A patch that mixes arginines with leucines asks for two kinds of chemistry at once: polar partners for the charges and close hydrophobic packing for the rest. That is the problem facing a nanobody on this mostly helical site of an anti-sigma factor antagonist from Amycolatopsis. Nothing here is measured; every structure and every effect on binding is a computer prediction.

The target: MIEGPPARVNFALELTSTGAATVLKAIGEIDASVSGELRDRLAAAIEAGAPVLADLSEVTFCDSTGLTALIHAHRAAVAAGTRFVLVTKQRAVLRPISLLGLAEILEIHPDVEAARTALG

The starting nanobody: QVQLQESGGGLVQAGGSLRLSCTTSGLTSSIKEVSWFRQAPGEEREFVGAILPALDSTDYADSVKGRFTISRDNAKNTFYLQMNSLKTEDTAVYYCAADTGLDYTGPDEAEYWGQGTQVTVSS

Here is the predicted structure of the unmutated complex.
Amino acid sequence: MIEGPPARVNFALELTSTGAATVLKAIGEIDASVSGELRDRLAAAIEAGAPVLADLSEVTFCDSTGLTALIHAHRAAVAAGTRFVLVTKQRAVLRPISLLGLAEILEIHPDVEAARTALG
Amino acid sequence: QVQLQESGGGLVQAGGSLRLSCTTSGLTSSIKEVSWFRQAPGEEREFVGAILPALDSTDYADSVKGRFTISRDNAKNTFYLQMNSLKTEDTAVYYCAADTGLDYTGPDEAEYWGQGTQVTVSS
């Protein structure tokens, strides 16, 4: 498949396997219209049992429904014994995580290489 | 309760540098964000930059990127705004602000504010 622009205005979601982990990359804006898809895709990746990396490095907006999807993924990963980590430097994602006190709960790395090192 | 006090403002020539300090007191361990804003006469207050201490993450307005740097000294409960390559359009009253997350604020608002310190950049 030739890689093209996102199928939706302002949002795209790409899944790849890197052998040791499943990478789910979100691009654009996360709101109520897409947060259910994000939650379901993360849940499916977690059920598969390999570590899951949510690459949010190109996410430019994340509302409360997006944060809820990430919290649900974290809880599912804990229940399944699966590692779940986030990748982002975007303030649009980091600020709400910090203000809501989730920085101590969610494992966040600045880039994919840092996340891979942490996953071992 | 969090209290904030700015210092370090003054008169500086264009191209020069200045470091502002924001000393925090009170429930400082509850601070989730420290940010800097500025306001020139007759204009609305504008965001300059912020630090998220728990994540060691900084962000800046486009107009100051590459020239301004936020840092902190935990031992002194102080955050700094290092301003380099100053321009006359940087002239403003500078405010530091803090958020604890108790009252969720928008990205251009804050729970606690300092009194402000004047920075004047002459040509």

Numbering runs sequentially along each chain, without an antibody scheme. Every edit is to the nanobody, and each mutant is built on and compared with the reference, the best design up to that point.

Changing aspartate 59 to glutamate in CDR2 and glycine 106 to glutamate in CDR3 gives a predicted regression from the reference. Glu59 adds a salt bridge to the packing against target Arg91, but Glu106 loses glycine's backbone hydrogen bond to target Arg95. That loss may outweigh the new charge pair.

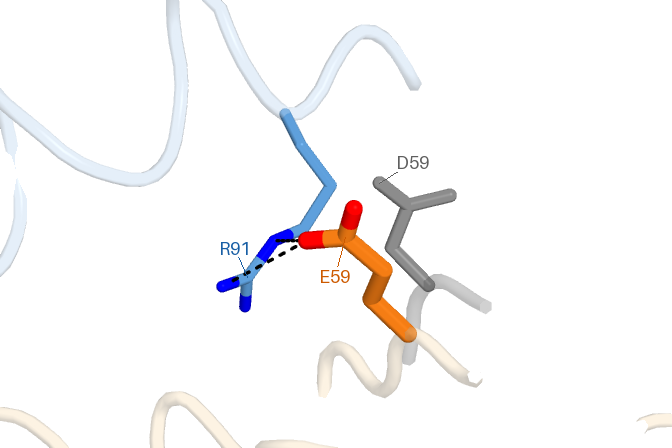
Aspartate 59 to glutamate beside target Arg91, with the old side chain gray, the new one orange and target residues blue. In every panel, a dashed line is a polar contact in that particular model; some don't hold up in repeat predictions, and the text doesn't count them.

Serine 29 to phenylalanine in CDR1, with leucine 55 to phenylalanine in CDR2, is expected to strengthen binding greatly. Position 29 makes no lasting target contact either way. Leu55 touches target Leu94 and Ala103, while the broader ring also reaches Ile97, Ser98 and Ile108, plausibly covering this hydrophobic patch better. Both edits enter the reference.

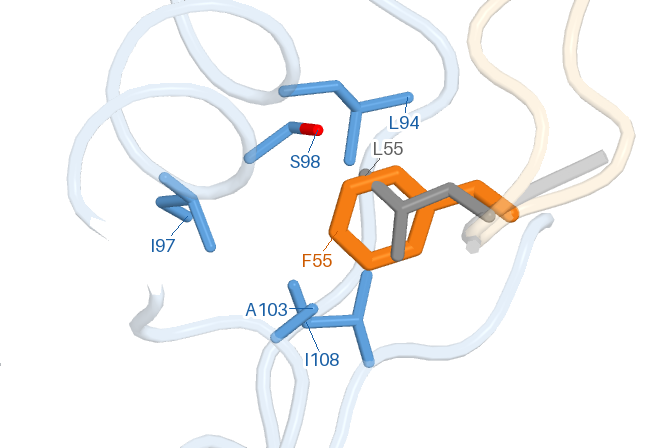
Leucine 55 to phenylalanine among target Leu94, Ile97, Ser98, Ala103 and Ile108.

For lysine 32 to serine in CDR1, with glycine 106 to aspartate, the predicted change in binding is a large decrease. In the reference, Lys32 lies against target Ser98 and Leu99, and Gly106 bonds to target Arg95. The mutant has no reliable pose, so its contacts cannot tell us which edit matters.

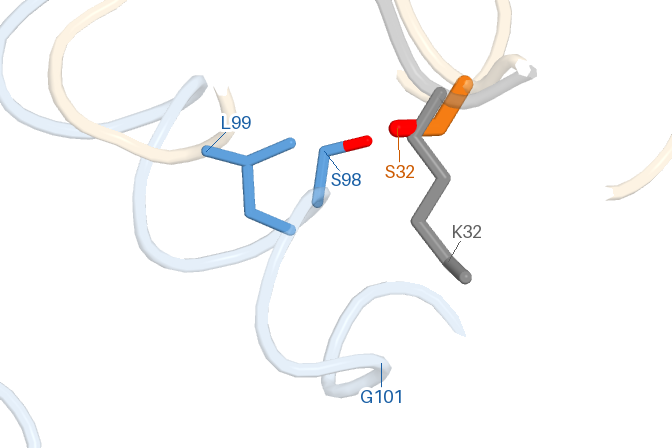
Lysine 32 to serine, overlaid on the reference pose, near target Ser98, Leu99 and Gly101.

Take phenylalanine 55 back to leucine, and the predicted call is sharply reduced binding. Contact with target Ile97, Ser98 and Ile108 disappears from this position. Because Phe29 is still present, this mutant isolates the value of the ring at 55.

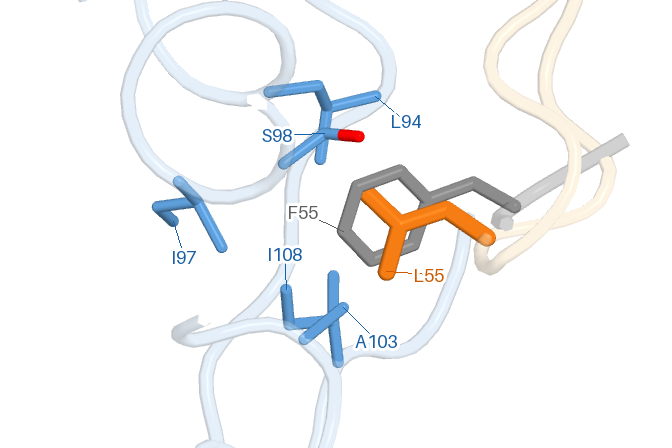
Phenylalanine 55 to leucine facing target Leu94, Ile97, Ser98, Ala103 and Ile108.

Modelling leucine 52 to tyrosine in CDR2 suggests better binding. Tyrosine keeps the packing on target Leu94 and Arg95 and adds a hydrogen bond to Arg91, a sensible use of a ring with a polar tip. Nearby, the binder's Asp59 gains a hydrogen bond to the Arg91 backbone, while its Lys32 loses one to target Ser98. Tyr52 joins the reference.

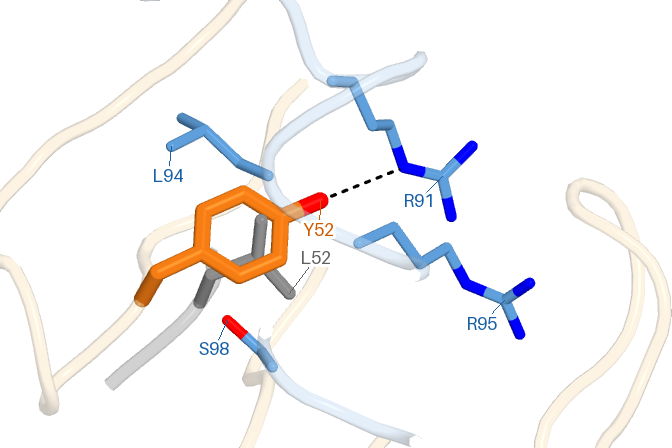
Leucine 52 to tyrosine with target Arg91, Leu94, Arg95 and Ser98.

Tyrosine 52 to glycine plus aspartate 59 to tyrosine is a major predicted regression. No dependable pose emerges. Both original residues hydrogen-bond to target Arg91, so replacing them together probably weakens the hold on it.

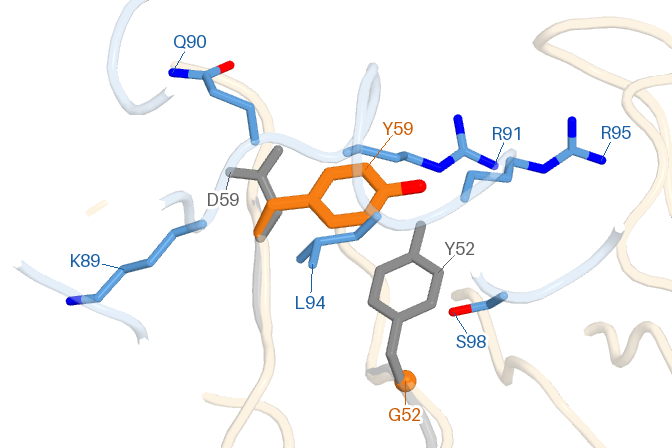
Tyrosine 52 to glycine and aspartate 59 to tyrosine, overlaid on the reference pose, near target Lys89, Gln90, Arg91, Leu94 and Arg95.

Tyrosine 52 to glutamine, with proline 107 to leucine in CDR3, is expected to weaken binding greatly. Gln52 keeps target Leu94 but loses the Arg91 hydrogen bond and Arg95 packing. Leu107 retains proline's backbone bond to Arg91 and adds packing there and on target Ala92, apparently too little to compensate.

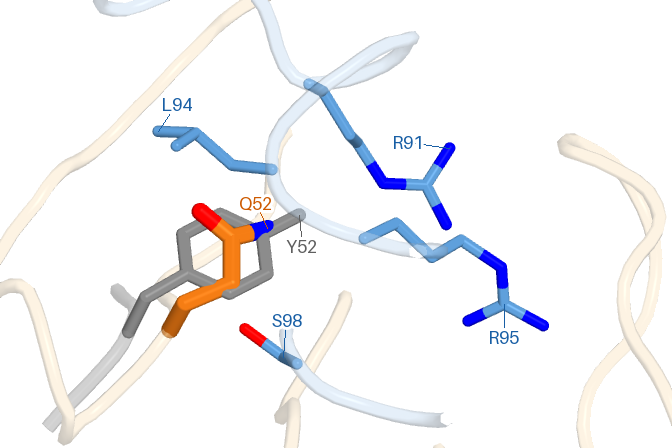
Tyrosine 52 to glutamine near target Arg91, Leu94, Arg95 and Ser98.

With glycine 101 to aspartate and glycine 106 to serine, both in CDR3, predicted binding drops steeply. Position 101 still only grazes target Leu99, and Ser106 preserves the backbone bond to target Arg95. These contacts don't explain the drop.

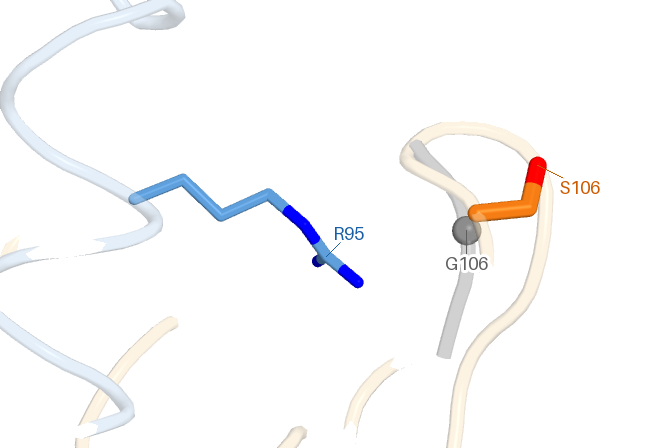
Glycine 106 to serine beside target Arg95.

The predicted call on aspartate 59 to glutamate with glycine 106 to asparagine is much reduced binding. Glu59 keeps its bond to the target's Arg91 backbone but leaves Lys89. Position 106 and the neighbouring Thr105 both lose their backbone bonds to target Arg95, suggesting that the loop sits less well.

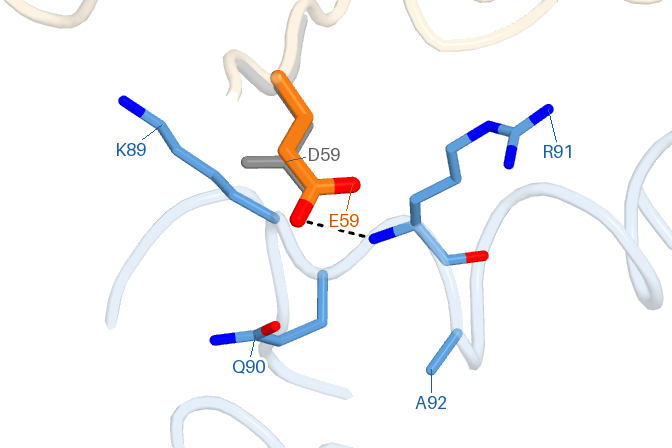
Aspartate 59 to glutamate near target Lys89, Gln90, Arg91 and Ala92.

Modelling glutamate 33 to tryptophan in CDR1, with phenylalanine 55 to methionine, suggests far poorer binding. The pose becomes uncertain. Tryptophan cannot reproduce Glu33's salt bridges to target Arg91 and Arg95, and methionine gives up the ring on the hydrophobic patch; either could contribute.

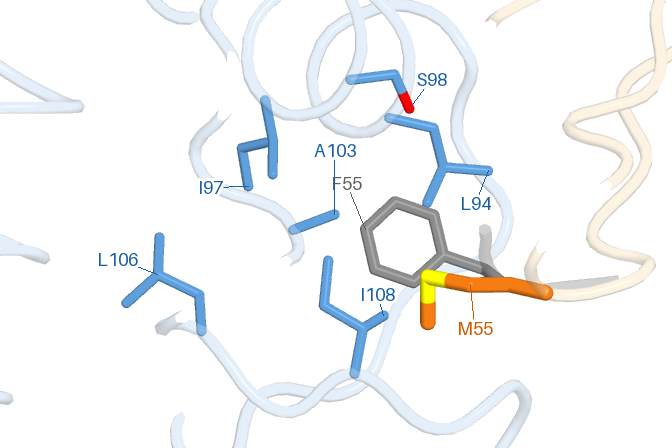
Phenylalanine 55 to methionine, overlaid on the reference pose, among target Leu94, Ile97, Ala103 and Ile108.

Glycine 106 to isoleucine with proline 107 to arginine is a predicted step down from the reference. Ile106 trades the backbone bond to target Arg95 for packing on Leu99 and Leu100, while position 107 switches its backbone bond from Arg91 to Arg95. The binder's Tyr104 loses target Leu99, so the new packing seems to come at the price of a shifted loop.

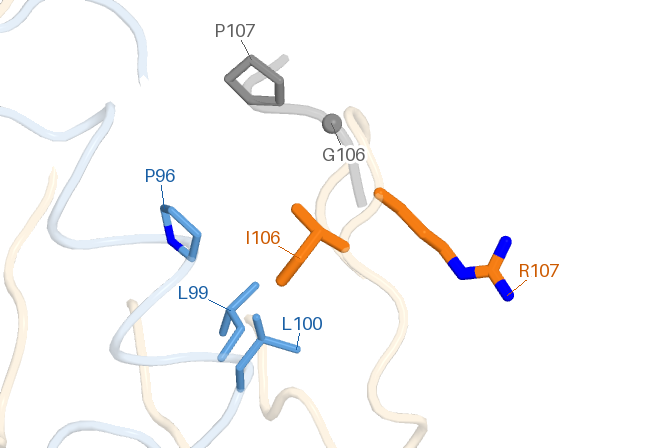
Glycine 106 to isoleucine and proline 107 to arginine near target Pro96, Leu99 and Leu100, with the old binder overlaid on the new pose.

Glutamate 33 to tyrosine alone should, by prediction, weaken binding greatly. No trustworthy pose remains. A bulky neutral ring replaces the carboxylate that pairs with target Arg91 and Arg95, which points to Glu33 as an anchor.

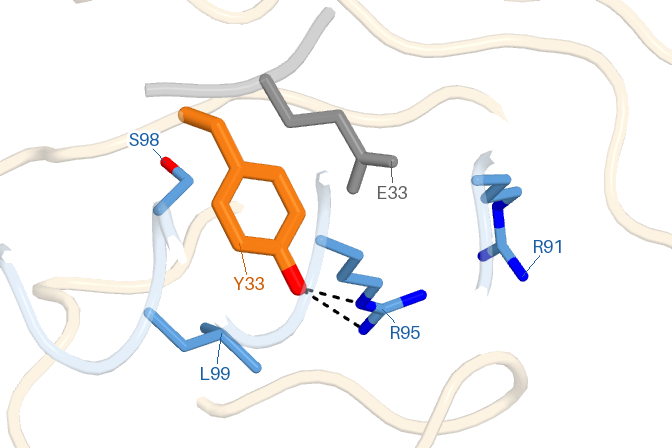
Glutamate 33 to tyrosine near target Arg91, Arg95, Ser98 and Leu99.

For threonine 105 to glycine with proline 107 to phenylalanine, the computed change in binding is a decrease. Both backbone bonds survive, and Phe107 adds packing on target Arg91, Ala92 and Arg95. Glycine, however, lacks the hydroxyl through which Thr105 also bonds to Arg95, and losing it or proline's rigidity may be the cost.

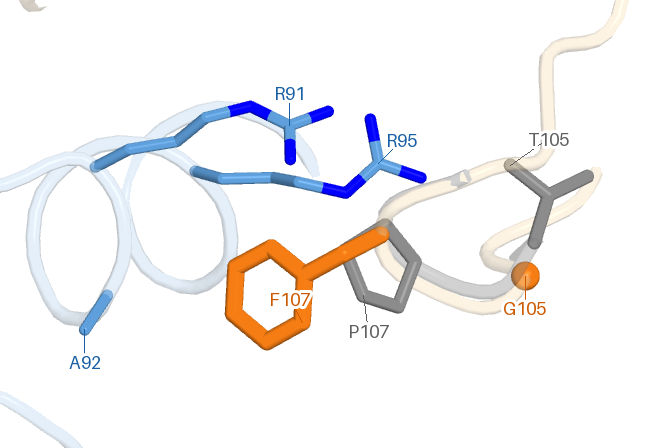
Threonine 105 to glycine and proline 107 to phenylalanine with target Arg91, Ala92 and Arg95.

Try glycine 101 to asparagine, and the predicted call is strongly reduced binding. Either residue just brushes target Leu99, but the neighbours change. The binder's Leu102 gains target Leu99 and Leu100, Tyr104 loses Leu99, and Thr105 loses its backbone bond to Arg95. Glycine may permit a loop shape that a side chain disturbs, which would also fit the aspartate mutant.

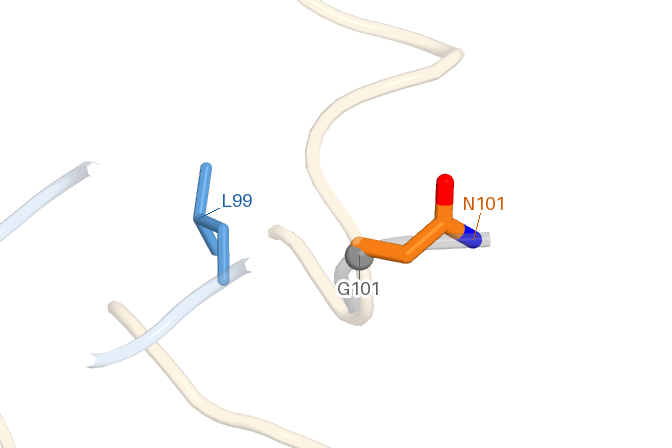
Glycine 101 to asparagine beside target Leu99.

Modelling tyrosine 52 to valine with serine 57 to glutamine, both in CDR2, suggests poorer binding. Gln57 packs on target Leu94, which serine hardly reaches. Val52 also touches Leu94 but gives up Arg91 and Arg95, so hydrophobic contact alone appears not to replace tyrosine.

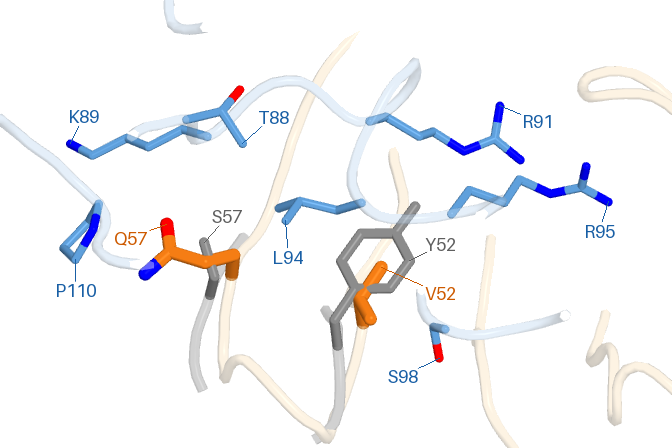
Tyrosine 52 to valine and serine 57 to glutamine near target Lys89, Arg91, Leu94 and Arg95.

Phenylalanine 55 to leucine with glycine 106 to tyrosine is a large predicted regression. Leu55 loses target Ile97, and Tyr106 merely skims target Arg95 where glycine bonds to it. The binder's Tyr52 also drops its hydrogen bond to Arg91, so the damage may be spread across the site.

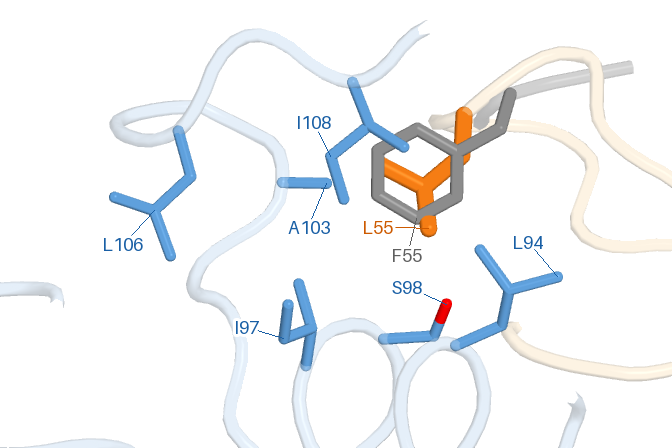
Phenylalanine 55 to leucine among target Leu94, Ile97, Ala103 and Ile108.

Glutamate 33 to aspartate, with aspartate 99 to asparagine in CDR3, is expected to weaken binding severely. No pose can be assigned with confidence. Both original acids form salt bridges to target Arg95; one edit shortens the reach and the other removes the charge, and their effects cannot be separated.

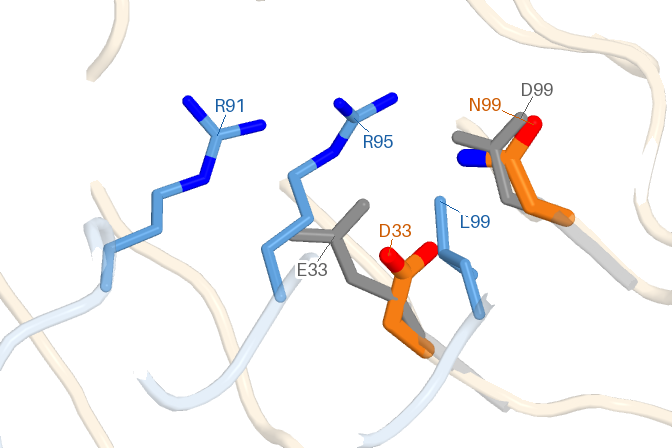
Glutamate 33 to aspartate and aspartate 99 to asparagine, overlaid on the reference pose, near target Arg91, Arg95 and Leu99.

For tyrosine 52 to glutamate with aspartate 59 to glutamine, predicted binding falls sharply. The pose is again unresolved. An acid near the target's arginines sounds attractive, but this mutant sacrifices the ring over Leu94 and Arg95 and neutralises position 59 beside Lys89 and Arg91.

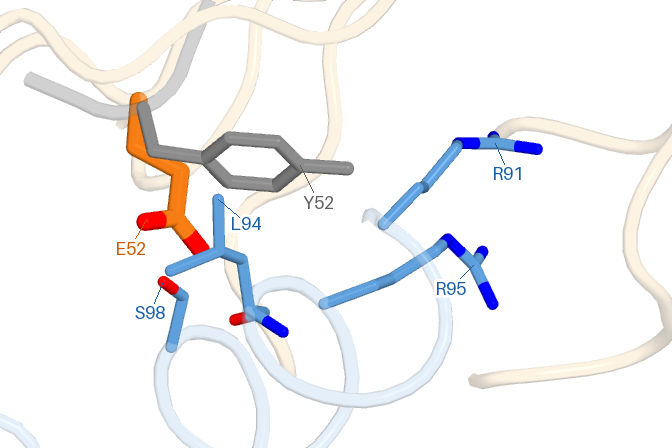
Tyrosine 52 to glutamate, overlaid on the reference pose, near target Arg91, Leu94, Arg95 and Ser98.

The best design overall carries Phe29, Tyr52 and Phe55. It has a confidently modelled interface and is predicted to bind far better than the start.

Its sequence: QVQLQESGGGLVQAGGSLRLSCTTSGLTFSIKEVSWFRQAPGEEREFVGAIYPAFDSTDYADSVKGRFTISRDNAKNTFYLQMNSLKTEDTAVYYCAADTGLDYTGPDEAEYWGQGTQVTVSS

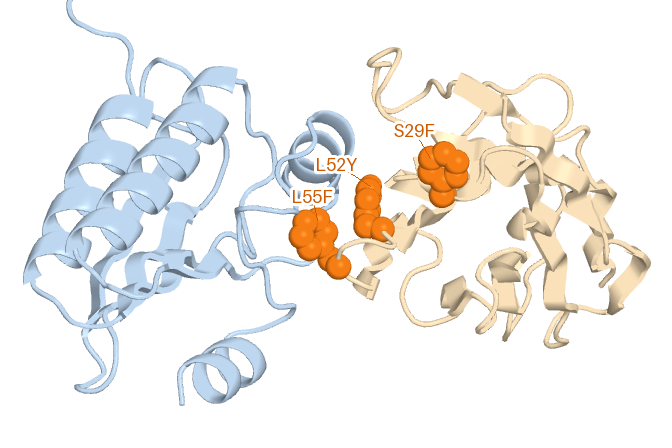
The final complex, with the target pale blue, the binder pale orange and side chains that differ from the start as orange spheres.

The predictions favor a binder that surrounds target Arg91 and Arg95 with polar partners and covers the adjacent hydrophobic patch with a ring. On the nanobody, that means Glu33 bridging both arginines, Asp99 pairing with Arg95 and Asp59 bonding to the Arg91 backbone. Tyr52 combines packing with a hydrogen bond to Arg91, and Phe55 lies on target Leu94, Ile97, Ala103 and Ile108. Phe29 has no demonstrated role.

They also favor leaving CDR3 intact, with glycine at 101 and with Thr105, Gly106 and Pro107 bonding to the arginines, though those positions were only edited alongside others. The things to avoid are an aromatic at 33, smaller replacements for the rings at 52 and 55, and extra CDR3 packing gained at the expense of the loop's existing hydrogen bonds.